# Recognizing a DUF1330 domain with an antibody Fv

A protein surface that mixes hydrocarbon with amides and charges poses two problems at once. A binder must cover the nonpolar patches closely, and it must supply partners for the polar groups it strips of water. The site considered here, on a DUF1330 domain-containing protein from Alteromonadales, is such a surface, formed mostly by helices with a short stretch of loop.

Target sequence: MIQIIALLYAGINGVEGLRAFESQVIPILREYNGTLISASYNANEPAGEPDEIHVIQFPSVESFEAYKNDDRIVNLSALKAKMIRKMDIYITTAFLQY

Starting Fv: VH: EVQLEQSGAELMKPGASVKISCKATGYDFTQYDIEWIKQRPGHSLEWIGEIDSDKGTTYYNEKVKGKVTFTADASSNTAYMQLSSLTSEDSAVYYCARGFITGGYWGQGTTLTVSS VL: DIELTQSPATLSVTPGDSVSLSCRASQSVLQFLHWYQQKSHESPRLLIKYATESVSGIPSRFSGSGSGTDFTLSINSVETEDFGVYFCQQLAQLPYTFGGGTKLDIK

The predicted pose of the binder on its target:
């Protein structure tokens, strides 16, 4: 079980474009046993920070790679590049409880 | 209110060049793509390409390679499309539109007639 | 390039009829598909975005359905103002492409 932390930065067309793209690809997660745990943002819009932060859970790195290689997603790569200026990905494999 | 106002109709001779303008008002011009679309009489809509109004980055449909050039001037909130080496096949109505991802805002169209 | 095939090419109806217009994509576009209305000598007007999403200012008699390759625009109880040409547009891949259109005529 792993978690993916994605920091998403909107491209041109702003957050509306980012959300339009994500709304189409996020439902595909469940076909790879992925789950969107949260999607959140700072409504105060501080400069230099991501427009959205997603926490996604997969059974394994292999499941995440399979999701990324789905033809429906691969065929959107040019659109993704224009709608999402930057996406920083962090993979976590161990969980703490405080 | 978002508005895209295009320059007026053009009557041109074969071999000439023409520049069509698209002035945006009612929104931050640099936040959205400008799309360009061609419609010949009796034909469907054909996407010509787009320009990132902030960076000036362009994408052209391969079907128009060498025919069109896009520019954008953020200081005047205006996008331009230049068509070169005009032929009768370039006779059409040309539209600009704000980025299709956010949808919904088209210019009024510019009629280009290329006639000998 | 993704080809969009619209059917029928022409549809003749009486005001008050309900109609369905079809758009089929050559490969999946998910729901990256818009519907437009174009009246004679006018620019296209967005009716439905992302296959099913309503657009502010568009009468509720217009609705869209579908995902993947098969899409439908439905007009419940056609009015005389609805006559014109209807286009679908895919936004999944560059170049963006439009269907050939369906002309809605008065019978």
């Amino acid at each position: 079980m792993i978690q993916i932390i994605a920091l998403l930065y909107a491209g041109i067309n702003g957050v509306e474009g980012l959300r339009a793209f994500e709304s189409q690809v996020i439902p595909i997660l469940r076909e790879y046993n992925g789950t969107l745990i949260s999607a959140s943002y700072n409504a105060n819009e501080p400069a230099g920070e991501p427009d959205e932060i997603h926490v996604i859970q997969f059974p394994s790195v292999e499941s995440f790679e399979a999701y990324k290689n789905d033809d429906r997603i691969v065929n959107l790569s040019a659109l993704k590049a224009k709608m999402i200026r930057k996406m920083d990905i962090y993979i976590t494999t161990a969980f703490l409880q405080y | 209110e978002v508005q895209l106002e295009q320059s007026g109709a053009e009557l041109m001779k074969p071999g000439a060049s023409v520049k069509i303008s698209c002035k945006a008002t009612g929104y931050d011009f640099t936040q959205y793509d400008i799309e360009w679309i061609k419609q010949r009489p009796g034909h469907s809509l054909e996407w010509i390409g787009e320009i990132d109004s902030d960076k000036g980055t362009t994408y052209y449909n391969e079907k128009v390679k060498g025919k069109v050039t896009f520019t954008a001037d953020a200081s005047s909130n205006t996008a331009y499309m230049q068509l070169s080496s005009l032929t009768s096949e370039d006779s059409a109505v040309y539209y600009c539109a704000r980025g299709f991802i956010t949808g919904g805002y088209w210019g009024q169209g510019t009629t280009l007639t290329v006639s000998s | 390039d993704i080809e969009l095939t619209q059917s029928p090419a022409t549809l003749s109806v009486t005001p008050g009829d309900s109609v369905s217009l079809s758009c089929r994509a050559s490969q999946s576009v998910l729901q990256f598909l818009h519907w437009y209305q174009q009246k004679s000598h006018e620019s296209p007007r967005l009716l439905i975005k992302y296959a099913t999403e309503s657009v502010s200012g568009i009468p509720s008699r217009f609705s869209g359905s579908g995902s993947g390759t098969d899409f439908t625009l439905s007009i419940n109880s056609v009015e005389t103002e609805d006559f014109g040409v209807y286009f679908c547009q895919q936004l999944a891949q560059l170049p963006y492409t439009f269907g050939g259109g369906t002309k809605l005529d008065i019978k």

All structures and effects on binding are computational estimates, and none has been tested by experiment. The prefixes H: and L: mark the antibody's heavy and light chains, each numbered sequentially; unprefixed residues belong to the target.

At the outset, the heavy chain meets loop residues Ile12 and Asn13 and forms salt bridges to Lys82 through H:Asp33 and H:Glu50. The light chain lies against helical residues, including Ala20, Gln24, Leu76 and Leu79. Each step mutates the template, the best design so far, and is judged against it.

## Step 1: H:I101Y and L:L30N

With H:I101Y and L:L30N, the Fv is far less likely to bind, by the model. In CDR-H3, H:Tyr101 keeps the isoleucine's contact with Met83 and adds Leu79. In CDR-L1, however, L:Leu30 rests against Gln24, Ile28 and Arg72, whereas asparagine only grazes Gln24. Neighboring L:Gln31 also loses its hold on Gln24. Lost nonpolar packing is a plausible cause, though the bulky tyrosine may share responsibility.

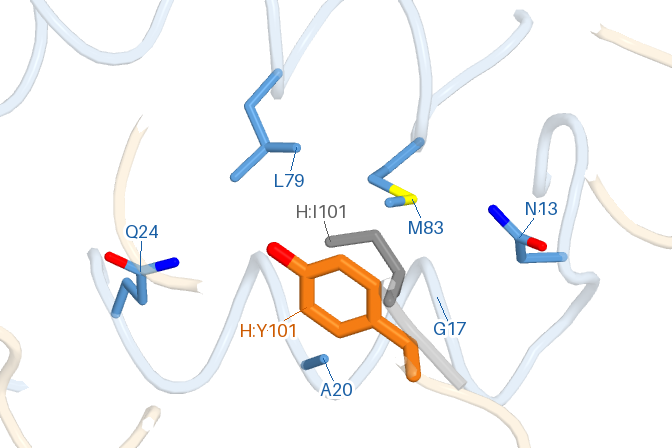
H:I101Y near Asn13, Leu79 and Met83, with the old side chain gray, the new one orange and target residues blue. Dashes in these pictures mark polar contacts in a single prediction; the text follows the consensus of the predictions, so the two can differ.

## Step 2: L:L94F

L:L94F leaves the score essentially unchanged. The CDR-L3 leucine has no persistent target contact, while phenylalanine reaches Lys82. A ring can lie along a lysine's methylene groups, but this contact appears to add little, and the leucine stays.

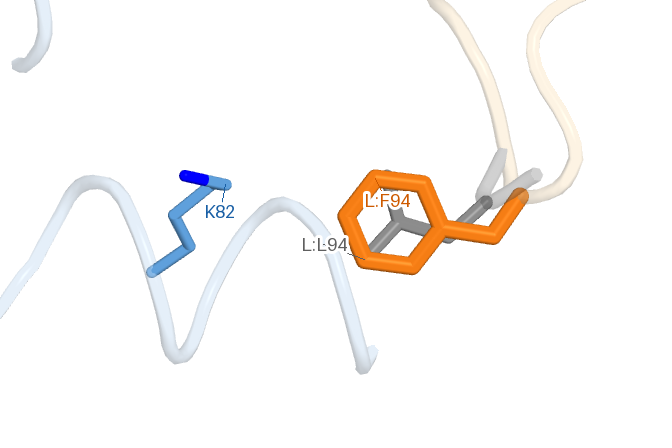
L:L94F beside Lys82.

## Step 3: L:Q31L

The L:Q31L variant is inferior by the score and is dropped. Both residues at this CDR-L1 position pack against Gln24 and share a backbone hydrogen bond with it, and H:Tyr32 even gains a hydrogen bond to Glu16. These contacts do not explain the decline; leucine may simply suit a solvent-facing position poorly.

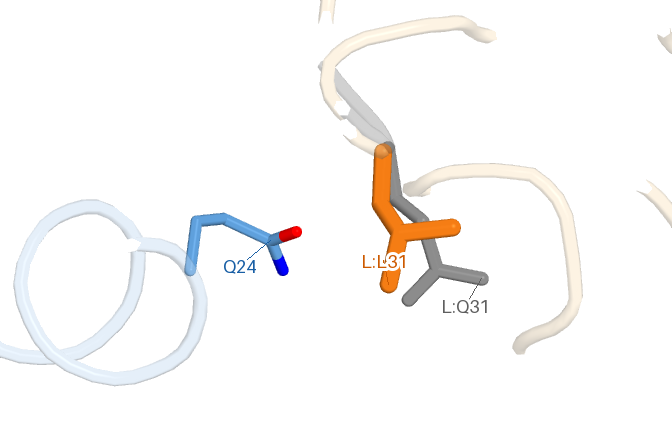
L:Q31L beside Gln24.

## Step 4: H:I101V

H:I101V is about as likely to bind as the template, by the model. Valine retains the Met83 contact and also meets Asn13. A slightly smaller branched side chain seems to serve equally well, so the template keeps isoleucine.

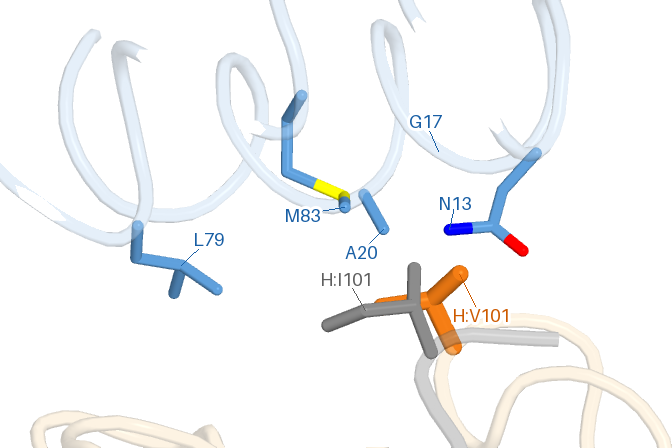
H:I101V among Asn13, Gly17, Ala20, Leu79 and Met83.

## Step 5: H:Q31F and L:Y96Q

Combining H:Q31F with L:Y96Q makes no appreciable difference to the score. In CDR-H1, a main-chain hydrogen bond to Asn13 gives way to glancing contacts with Ile12, Asn13 and Gly14. In CDR-L3, glutamine loses the tyrosine's faint contacts with Leu79 and Lys82, while H:Glu50 settles against Lys82. The changes may be minor or may cancel, and neither mutation is kept.

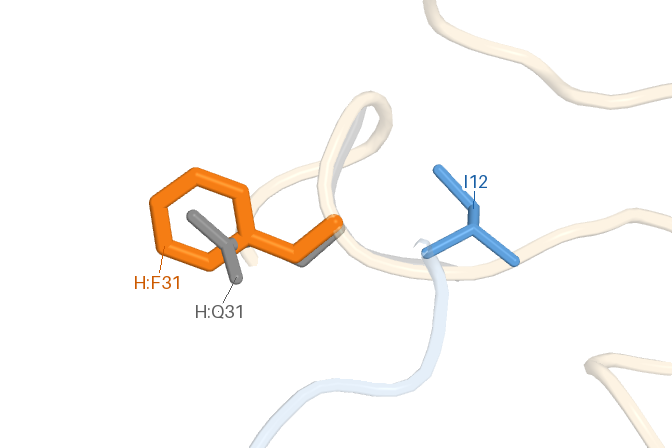
H:Q31F near Ile12.

## Step 6: H:I101M and L:F32K

The model rates the Fv bearing H:I101M and L:F32K much less likely to bind. It finds no reliable binding geometry, so new contacts cannot be assigned. In the template, H:Ile101 touches Met83, and L:Phe32 of CDR-L1 covers Ala20, Phe21, Gln24, Leu76 and Leu79. Burying a charge in that largely nonpolar patch should be costly, which makes lysine the likelier cause, although methionine is not tested separately.

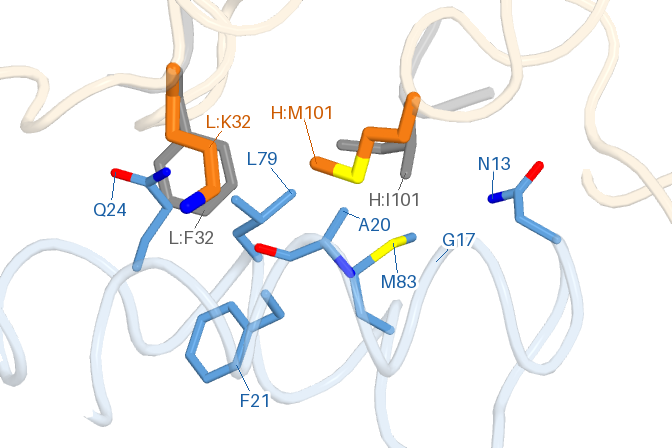
L:F32K and H:I101M laid onto the template's pose, near Ala20, Phe21, Gln24, Leu79 and Met83.

## Step 7: H:G99R

H:G99R alone proves far inferior by the score. The CDR-H3 glycine only brushes Asn13, yet arginine leaves the complex without a dependable pose. There may be too little room for a side chain, or the loop may need glycine's flexibility. A positive charge near Lys82 could add to the cost.

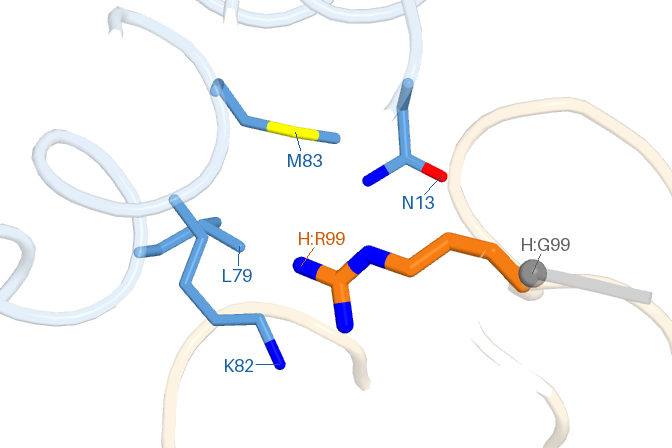
H:G99R amid Asn13, Leu79, Lys82 and Met83.

## Step 8: H:D33L and L:L94D

Together, H:D33L and L:L94D score on a par with the template. In CDR-H1, leucine preserves the Ile12 packing and backbone hydrogen bond to Asn13, but forfeits the aspartate's second bond to Asn13 and its salt bridge to Lys82. L:Asp94 now forms a bridge to that lysine, and H:Tyr59 packs against it. One carboxylate may thus substitute for another across chains. The pair is not adopted.

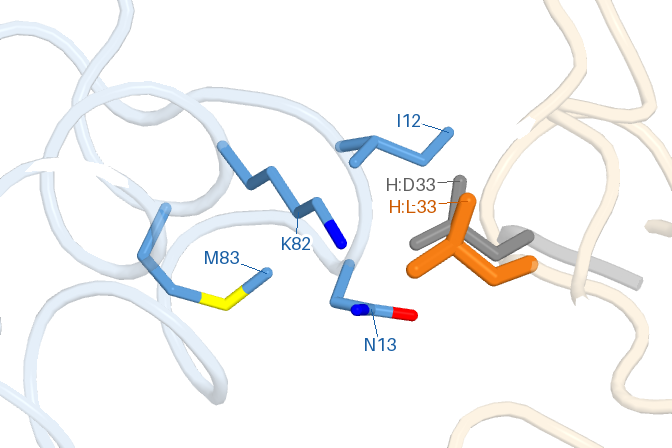
H:D33L with Ile12, Asn13, Lys82 and Met83.

## Step 9: L:Y50L

L:Y50L makes the Fv more likely to bind, by the model, and this variant becomes the template. Tyrosine and leucine both contact Ala20 from CDR-L2, so the visible gains lie elsewhere: H:Ile101 reaches Ala20, H:Thr102 meets Asn13, and H:Tyr32 hydrogen-bonds to Glu16. Alanine offers little relief on a helix, and a smaller partner may let the whole Fv sit closer.

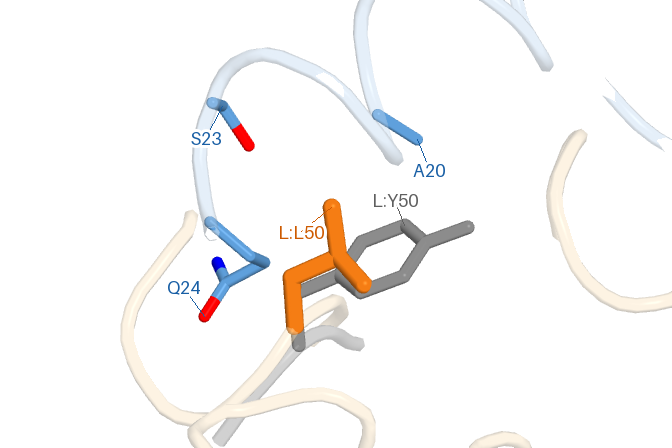
L:Y50L facing Ala20, Ser23 and Gln24.

## Step 10: L:Q31K

The score is indifferent to L:Q31K, which is set aside at this step. Lysine reproduces the glutamine's packing and backbone hydrogen bond with Gln24. Set against the leucine of step 3, this suggests a preference for a flexible side chain with a polar tip.

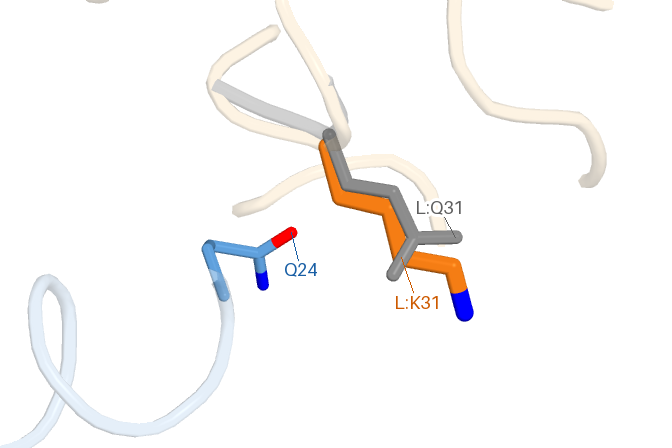
L:Q31K beside Gln24.

## Step 11: H:Y32M and H:D33N

H:Y32M with H:D33N is less likely to bind, by the model, and is discarded. Methionine still packs against Asn13 but lacks the hydroxyl that bonds to Glu16. Asparagine retains Ile12 and one hydrogen bond to Asn13, losing the backbone bond and the Lys82 salt bridge. Unlike in step 8, no replacement carboxylate arrives, only a hydrogen bond from L:Tyr96. Either CDR-H1 mutation could account for the decline.

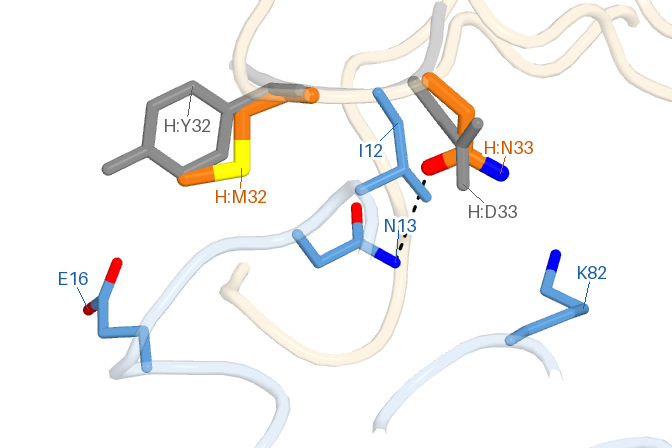
H:D33N and H:Y32M near Ile12, Asn13, Glu16 and Lys82.

## Step 12: L:Q31K and L:F32L

Pairing L:Q31K with L:F32L gives a design superior by the score, and both mutations enter the template. L:Lys31 keeps the backbone bond to Gln24 but no longer packs against it. L:Leu32 retains Gln24, Leu76 and Leu79 while giving up Phe21. Since L:Q31K alone is neutral on the same template, the gain probably comes from leucine or from the combination. Fewer contacts do not explain it, though an aliphatic group may fit between the target's leucines more easily than a rigid ring.

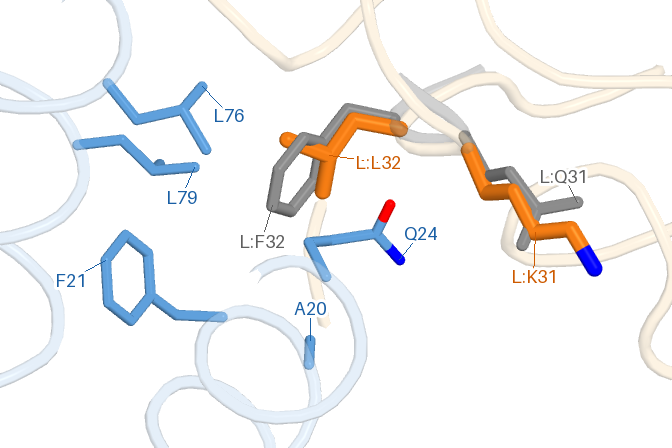
L:F32L and L:Q31K near Ala20, Phe21, Gln24, Leu76 and Leu79.

## Step 13: H:G99D and L:L50M

By the model, binding becomes far less likely with H:G99D and L:L50M. Where glycine hardly touches the target, aspartate packs against Asn13, hydrogen-bonds to it and forms a salt bridge to Lys82, as does H:Glu35. Yet L:Met50 only skims Ala20 and Gln24, H:Gln31 loses its main-chain bond to Asn13, and H:Ile101 shifts from Asn13 and Gly17 toward Leu79. Poor outcomes with either charge at H:99 suggest a need for glycine, although methionine may contribute here. Neither mutation is retained.

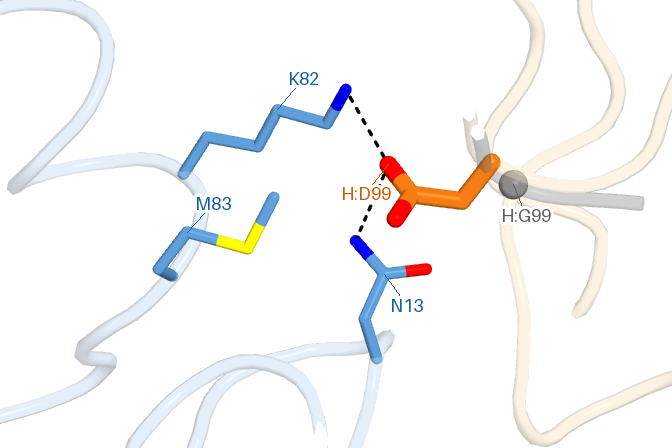
H:G99D with Asn13, Lys82 and Met83.

## Step 14: H:D33E and H:D52Q

The double mutant H:D33E and H:D52Q is superior by the score and replaces the template. Glutamate keeps the Ile12 packing, a hydrogen bond to Asn13 and the Lys82 salt bridge, though not the backbone bond. In CDR-H2, glutamine retains Ile12 and extends to Lys82. H:Glu50 also packs against Lys82, H:Thr102 bonds to Asn13, and H:Ile101 exchanges Gly17 for Leu79. The longer side chains may enclose the lysine better while easing the crowding of negative charges, but their contributions cannot be separated.

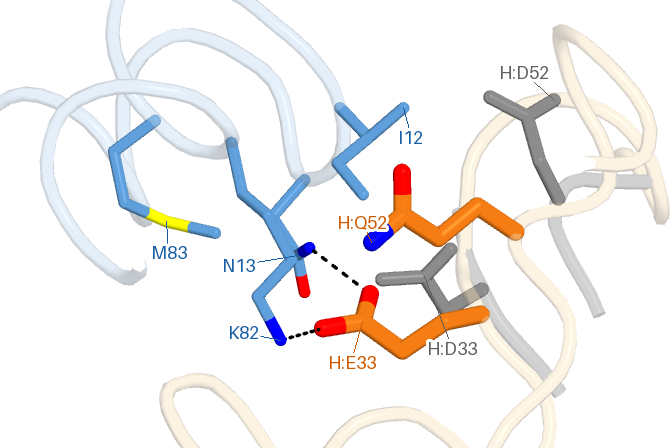
H:D33E and H:D52Q around Ile12, Asn13, Lys82 and Met83.

## Step 15: H:Q31K and H:T102Q

H:Q31K plus H:T102Q is neither superior nor inferior by the score. Lysine maintains a backbone hydrogen bond to Asn13. In CDR-H3, glutamine packs against Asn13 and Glu16 as threonine does, without its hydrogen bond. Glu16 gains a bond from H:Tyr32 but loses its salt bridge with framework residue L:Lys49, and H:Ile101 leaves Met83. These exchanges apparently balance, and the template stands.

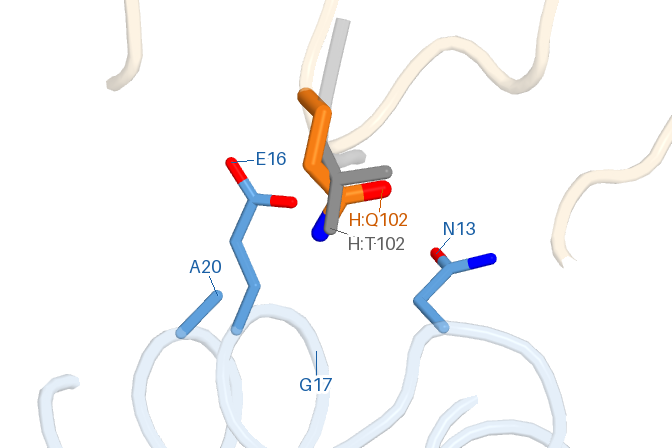
H:T102Q near Asn13, Glu16, Gly17 and Ala20.

## Step 16: H:Y32M and L:Y96M

With H:Y32M and L:Y96M, the model judges binding less likely, so neither is kept. H:Met32 still contacts Asn13, but H:Gln31 and H:Thr102 lose their hydrogen bonds to it. L:Met96 cannot reproduce the tyrosine's hydrogen bond to Lys82 and scarcely reaches it. Both variants containing H:Y32M decline, hinting that the ring supports the network around Asn13, although this mutation is never tested alone.

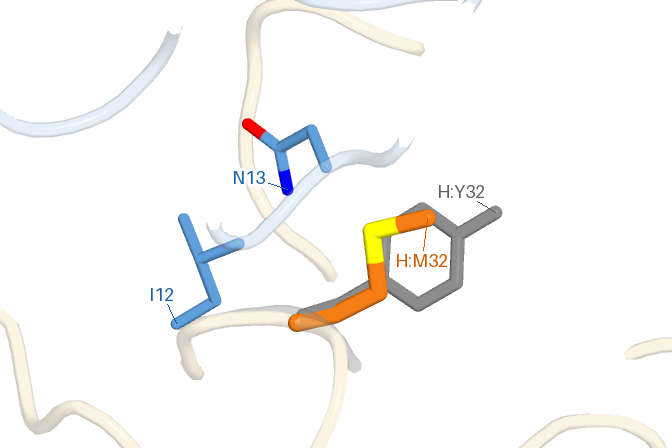
H:Y32M beside Ile12 and Asn13.

## The resulting Fv

The best design is that of step 14, carrying H:D33E, H:D52Q, L:Q31K, L:F32L and L:Y50L. It is far superior to the starting Fv by the score, and its interface is predicted with confidence.

Final Fv: VH: EVQLEQSGAELMKPGASVKISCKATGYDFTQYEIEWIKQRPGHSLEWIGEIQSDKGTTYYNEKVKGKVTFTADASSNTAYMQLSSLTSEDSAVYYCARGFITGGYWGQGTTLTVSS VL: DIELTQSPATLSVTPGDSVSLSCRASQSVLKLLHWYQQKSHESPRLLIKLATESVSGIPSRFSGSGSGTDFTLSINSVETEDFGVYFCQQLAQLPYTFGGGTKLDIK

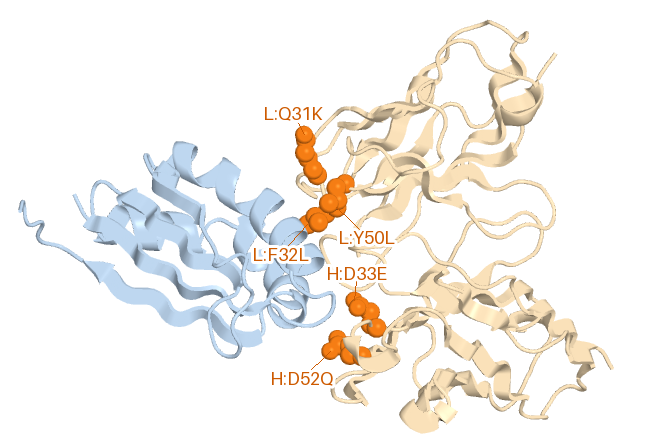
The whole final complex, with the target pale blue, the Fv pale orange and side chains that differ from the start as orange spheres.

## What this target wants from a binder

On the helices, the predictions favor moderately sized aliphatic side chains: leucine at L:30 against Ile28 and Arg72, at L:32 against Leu76 and Leu79, and at L:50 over Ala20, with isoleucine or valine at H:101 near Met83. At L:31, where the backbone bonds to Gln24, they favor glutamine or lysine over leucine.

At the polar end, they favor surrounding Lys82 with the carboxylates of H:Glu33 and H:Glu50, the neutral H:Gln52 and the hydroxyl of L:Tyr96. Asn13 takes hydrogen bonds from H:Glu33, H:Thr102 and the backbone of H:31, with H:Tyr32 packed alongside.

The predictions argue for keeping glycine at H:99. On the weaker evidence of paired mutations, they also argue against polar or charged groups at L:30 and L:32, methionine at H:32, and removing a carboxylate from Lys82 without replacing it. Added rings or salt bridges do not by themselves improve predicted binding; the favored designs appear to be those whose side chains fit the space available.